User: What is the target, and where does the nanobody sit on it?

Target: MDKRMGVVSVIVGNRQQDAGMVNDIISRHGELVLARMGVPCRDRGVSVIALIIEATTNEVGSLTGQLGSLPSVRVKSSLV

Starting nanobody: QVQLQESGGGLVQAGGSLRLSCAASGRGENIVVEAWFRQTPGKEREFVAAILVKGGRTLYADSVKGRLTISRGNAKNTVSLQMNVLKPDDTAVYYCAAQRRPGKKRHEYWGQGTQVTVSS

Predicted starting complex, target first:
Amino acid sequence: MDKRMGVVSVIVGNRQQDAGMVNDIISRHGELVLARMGVPCRDRGVSVIALIIEATTNEVGSLTGQLGSLPSVRVKSSLV
Amino acid sequence: QVQLQESGGGLVQAGGSLRLSCAASGRGENIVVEAWFRQTPGKEREFVAAILVKGGRTLYADSVKGRLTISRGNAKNTVSLQMNVLKPDDTAVYYCAAQRRPGKKRHEYWGQGTQVTVSS
């Protein structure tokens, strides 16, 4: 049960296509999320979200794996 | 409701140091996270460092770990970013951010940014 702090950066390359599912996936992992910051982005078709999390490696893998399965979504994570 | 103002940016030579400050004005209750982000032209704004208000735990991007330090000033509603051993790649506009969570709704606030330029 080794929970660690981390950041997950979510880059949604096509907001119209993928934002709904991105929000659903994050909501289903809401207990992991300490803070969610919508990062200002000038390209209106793109969304950038920074998630500050506290989670096990398995929980981070579930979140990032599901997000990364979406066609336009890139995910970067870093655990402490 | 919350206004953030960065200060302390400027021009510094590689290897040098700067200390950025972010002053919050307005109602600061229910702030859960304070953070620094940075942005270079043509790129998305990227995470640099964060501090959790409850417990004071800190988190850093891998690219700045060991060189940058985030801290809170309890008495002045101030968050600081001490920047040491600066590299030209650290050149960016640095933004202070805070998230306030009254109830279930999230409110995020951003400063206007302060330029840091590291010359080689």

Reply: The target is a CopG family transcriptional regulator from Desulfovibrio, possibly just one domain. The site is largely hydrophobic strand surface, including M5, V7, L34, A35, M37 and I52, alongside charged R36 and E54. All structures and binding changes here are computed, not measured. Nanobody numbering is sequential.

User: Is the design with binder edits V33I, A97S and R106S predicted to bind better?

Reply: No, predicted worse. Originally, CDR1's V33 rests on target A35 and M37, A97 grazes M37, and R106 lies against the like-charged target R36. The variant has no reliable pose, so the cause is unclear.

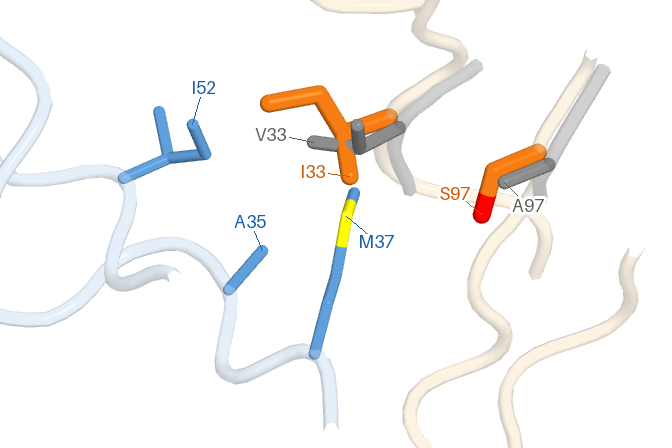
V33I and A97S near target A35, M37 and I52, with old side chains gray, new ones orange and target residues blue. Only one of the repeated predictions is pictured each time, with dashes for its possible hydrogen bonds; the discussion ignores those that don't recur across predictions.

User: Does A50D in CDR2 make the binder stick better?

Reply: No, predicted binding is far worse. The alanine lightly touches target I52. No dependable pose emerges, but burying a charge beside that hydrocarbon is probably costly.

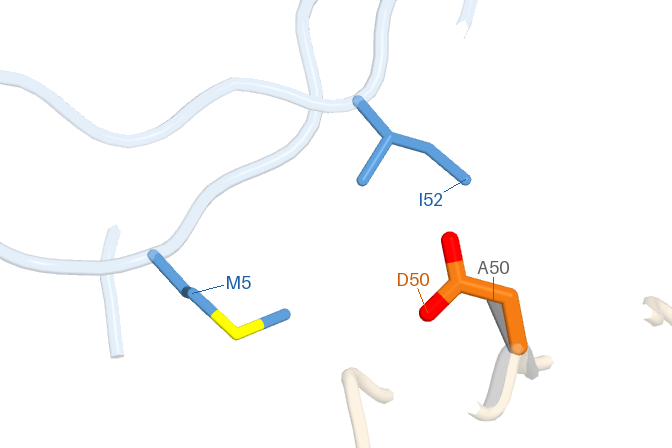
A50D laid onto the earlier pose, near target M5 and I52.

User: Claim: V33T with Q99Y binds about as well as the starting design. True or false?

Reply: False; it is predicted far worse. Binder V33 covers target A35 and M37, while CDR3's Q99 hydrogen-bonds to the target's R36 backbone. Added polarity at 33 or bulk at 99 could be responsible, but the new pose is uncertain.

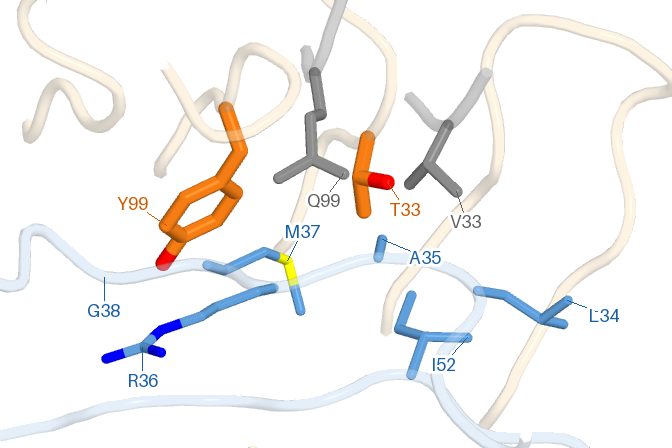
Q99Y and V33T near target L34 through G38 and I52.

User: Is E108S in CDR3 predicted to bind better?

Reply: Yes, predicted better, and it becomes the current lead. Serine keeps glutamate's hydrogen bond to the target's G38 backbone but gives up packing on M37. Binder R101 also loses its bond to target L34. Removing a charge beside hydrophobic M37 may outweigh those losses.

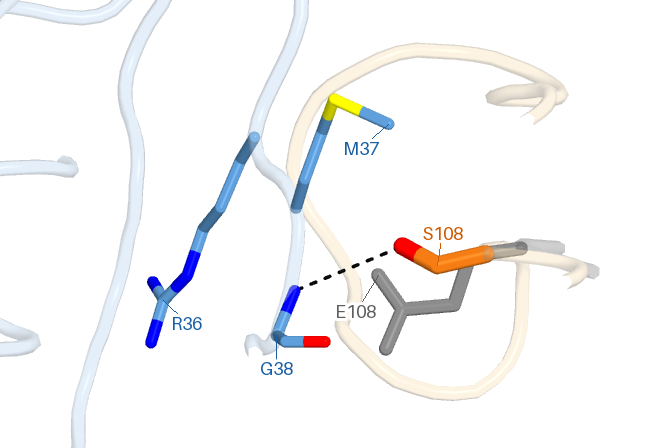
E108S beside target R36, M37 and G38.

User: Do R57I and G103H improve on the current lead?

Reply: No, predicted binding is worse. In CDR2, isoleucine keeps arginine's contact with target M5 but loses the salt bridge to target E54. CDR3's new histidine just brushes target V33, where glycine had no stable contact. Either edit could be the cost.

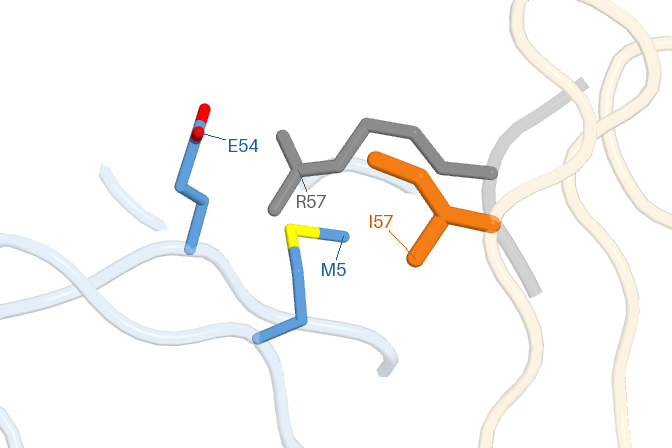
R57I beside target M5 and E54.

User: Claim: V32I with Q99A binds about as well as the current lead. True or false?

Reply: False; it is predicted better, and both edits are kept. Binder I32 adds a light touch on target A35 to valine's on L34. A99 gives up target A35 and the R36 backbone bond but stays on M37, which binder S108 now also packs against. Small side chains may let CDR3 settle around that methionine, though neither edit is isolated.

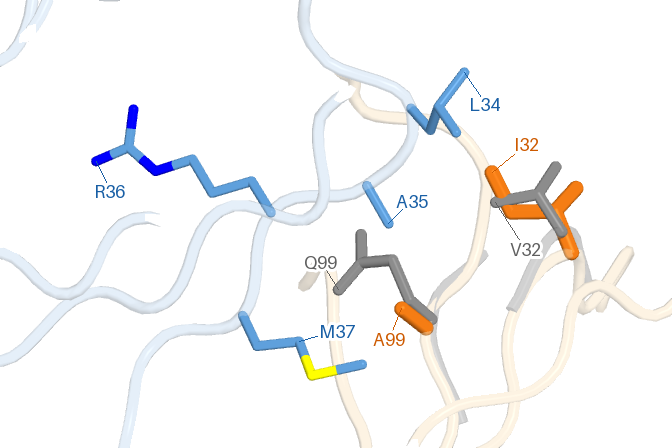
Q99A and V32I near target L34 through M37.

User: Is the design with L52F, R57Y and L59N predicted to bind better?

Reply: No, predicted far worse, with no trustworthy pose. All three original CDR2 residues touch target M5, and L59 also covers target G6, V7, I52 and V80. Polar asparagine probably suits that patch poorly, and the aromatic rings may crowd it.

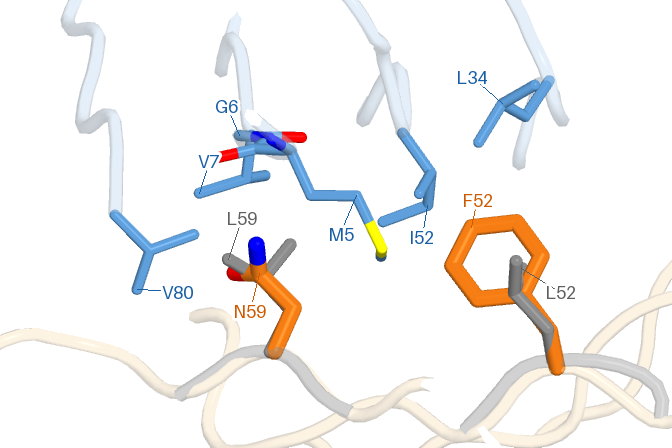
L59N and L52F laid onto the earlier pose, near target M5, V7, I52 and V80.

User: Do A35P and R57K tighten binding?

Reply: No, predicted binding is worse. Lysine preserves the contacts with target M5 and E54, and CDR1's proline presses more closely on target M37. Binder V33 loses target A35, but contacts form elsewhere, so they leave the decline unexplained. Proline may strain the binder's strand.

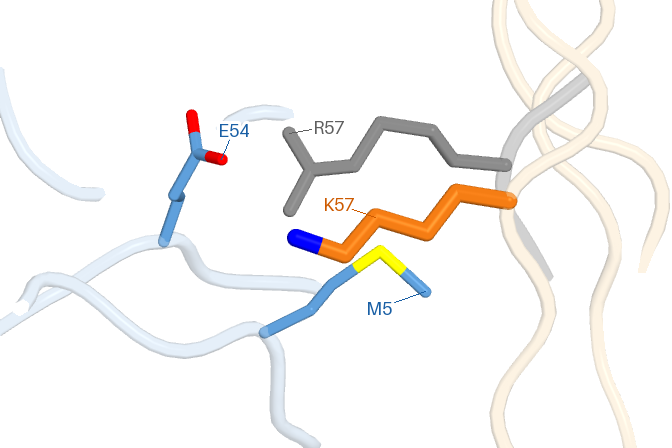
R57K beside target M5 and E54.

User: Claim: R57I with H107F binds about as well as the current lead. True or false?

Reply: False; it is predicted far worse, and its placement is uncertain. Isoleucine cannot form the salt bridge with target E54, and phenylalanine replaces a CDR3 histidine that skims target R36. Both R57I designs fare worse, but each carries another edit.

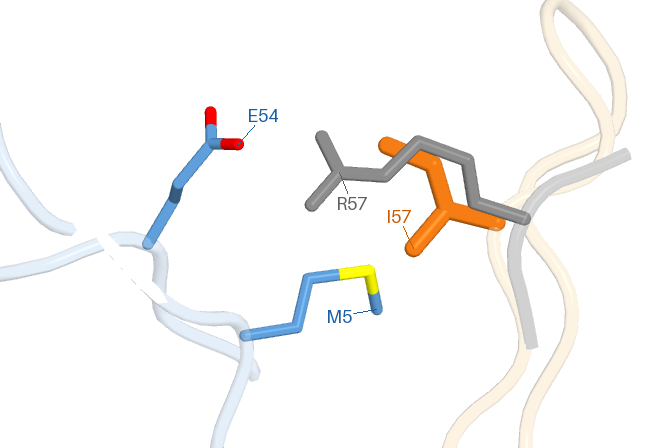
R57I laid onto the earlier pose, beside target M5 and E54.

User: Is K54R in CDR2 predicted to bind better?

Reply: No, predicted comparable, so it is not adopted. The charge is unchanged, and neither side chain holds a lasting target contact.

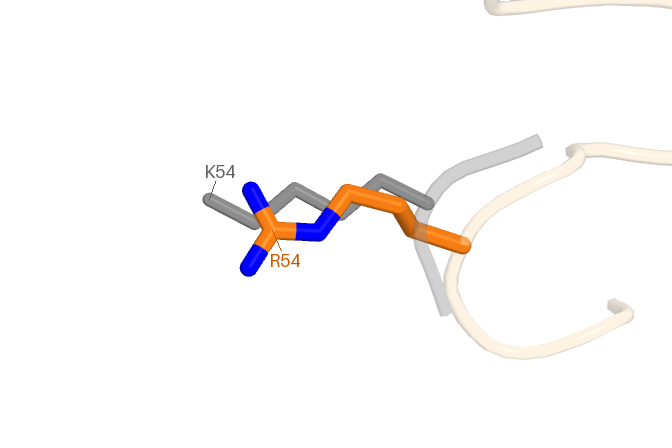
K54R, with no target residue close enough to draw.

User: Do L52V and P102E make the binder stick better?

Reply: No, predicted binding stays roughly level, and the current lead stands. Valine meets target M5 as leucine does. CDR3's glutamate loses proline's faint contacts with target L34 and R36, while binder R106 gains a hydrogen bond to the target's V33 backbone.

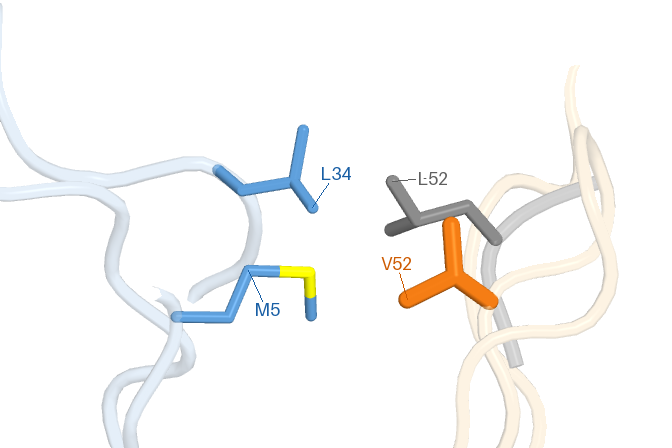
L52V near target M5 and L34.

User: Claim: L52N with L59R binds about as well as the current lead. True or false?

Reply: False; it is predicted far worse and has no convincing pose. Both leucines cover the hydrophobic patch around target M5, where an amide and a charge would probably shed water with little in return.

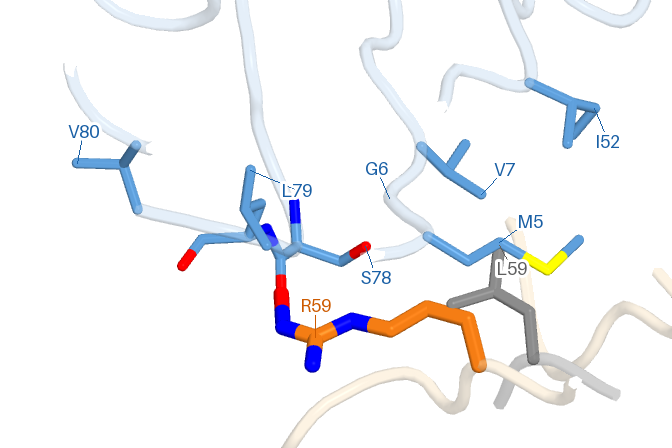
L59R near target M5, G6, V7, I52 and V80.

User: Is the design with K54R, G55N and R57T predicted to bind better?

Reply: Yes, predicted better, and all three carry forward. Threonine stays on target M5 without the salt bridge to target E54, so that bridge from position 57 appears dispensable. Binder R54 and N55 make no consistent contact. K54R alone is about neutral, suggesting the other edits or the combination matter, but the contacts don't explain the gain.

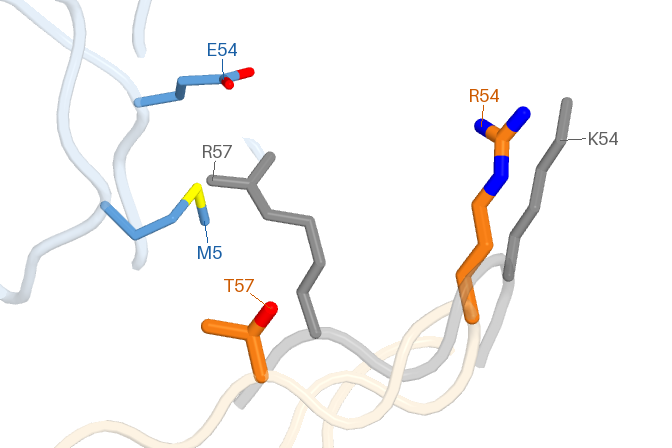
R57T and K54R near target M5 and E54.

User: Do L52V and V53L improve binding?

Reply: Yes, predicted binding improves, making this the current lead. Binder position 52 still rests on target M5, and position 53 has no regular contact before or after. A subtle reshaping of CDR2 is possible, but the contacts give no clear reason.

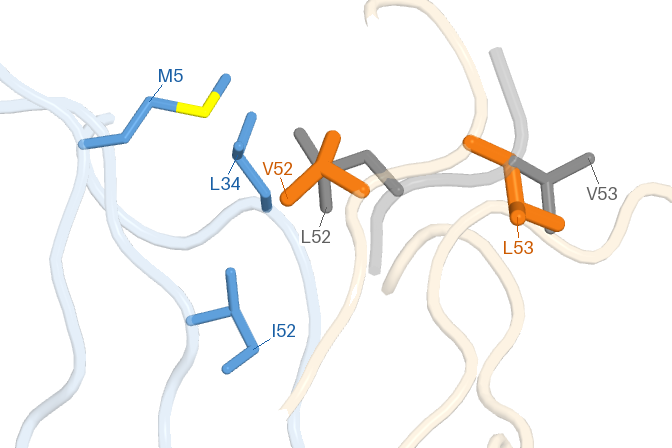
L52V and V53L near target M5, L34 and I52.

User: Claim: R101N with S108D binds about as well as the current lead. True or false?

Reply: False; it is predicted worse. Asparagine loses arginine's slight contact with target L34. Aspartate stays on target M37 and adds a hydrogen bond to the G38 backbone. As with the original glutamate, a charge here may cost more than that bond returns, though R101N could contribute.

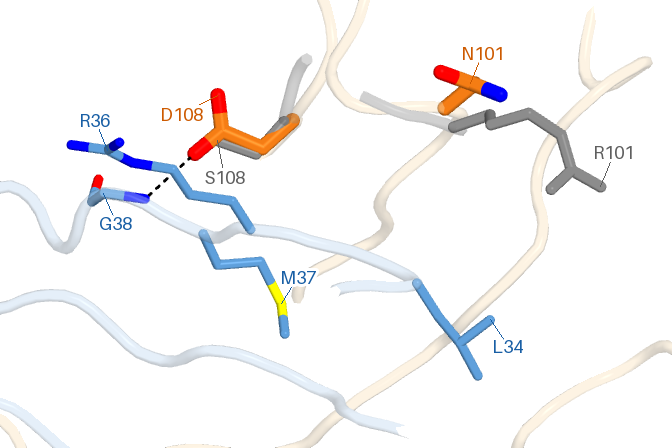
S108D and R101N near target L34, R36, M37 and G38.

User: Is K104G with H107S in CDR3 predicted to bind better?

Reply: No, predicted comparable, so neither is kept. Position 104 has no persistent contact either way. Serine replaces histidine's glancing touch on target R36 with a hydrogen bond to its backbone, without evident benefit.

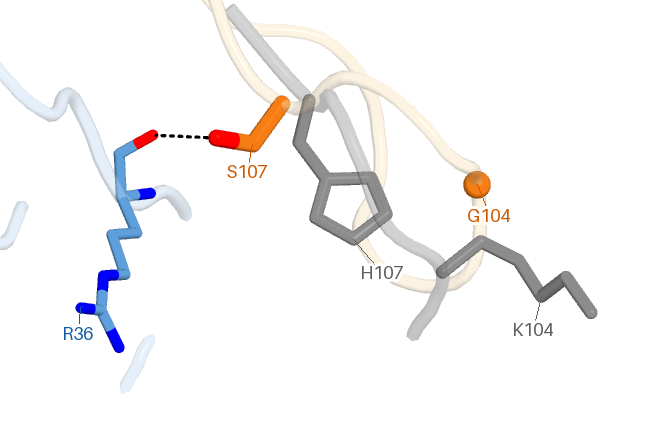
H107S and K104G near target R36.

User: Which design is best overall?

Reply: The one carrying V32I, L52V, V53L, K54R, G55N, R57T, Q99A and E108S. It is predicted to bind far better than the start, with a confidently modelled interface. In this model, binder R54 does form a salt bridge with target E54.

Final nanobody: QVQLQESGGGLVQAGGSLRLSCAASGRGENIIVEAWFRQTPGKEREFVAAIVLRNGTTLYADSVKGRLTISRGNAKNTVSLQMNVLKPDDTAVYYCAAARRPGKKRHSYWGQGTQVTVSS

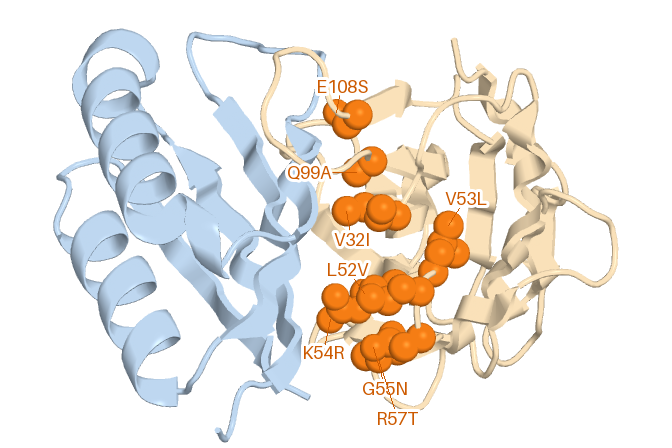
The final complex, with the target pale blue, the binder pale orange and changed side chains as orange spheres.

User: What does this target want from a binder?

Reply: The predictions favor hydrophobic cover over two patches. Around target M37 and V39, binder F37 and W110 supply aromatic packing, with small, uncharged A35, A99 and S108 against the methionine and I32 and V33 on neighboring target A35. Around target M5 and V7, they favor aliphatic residues at binder 52 and 59, aromatic F47, and compact T57.

They disfavor acidic residues at binder 50 and 108 and, on evidence from combined edits only, polar replacements for L59, a bulky ring at 99, isoleucine at 57 and changes to binder V33. An extra hydrogen bond does not by itself promise better predicted binding.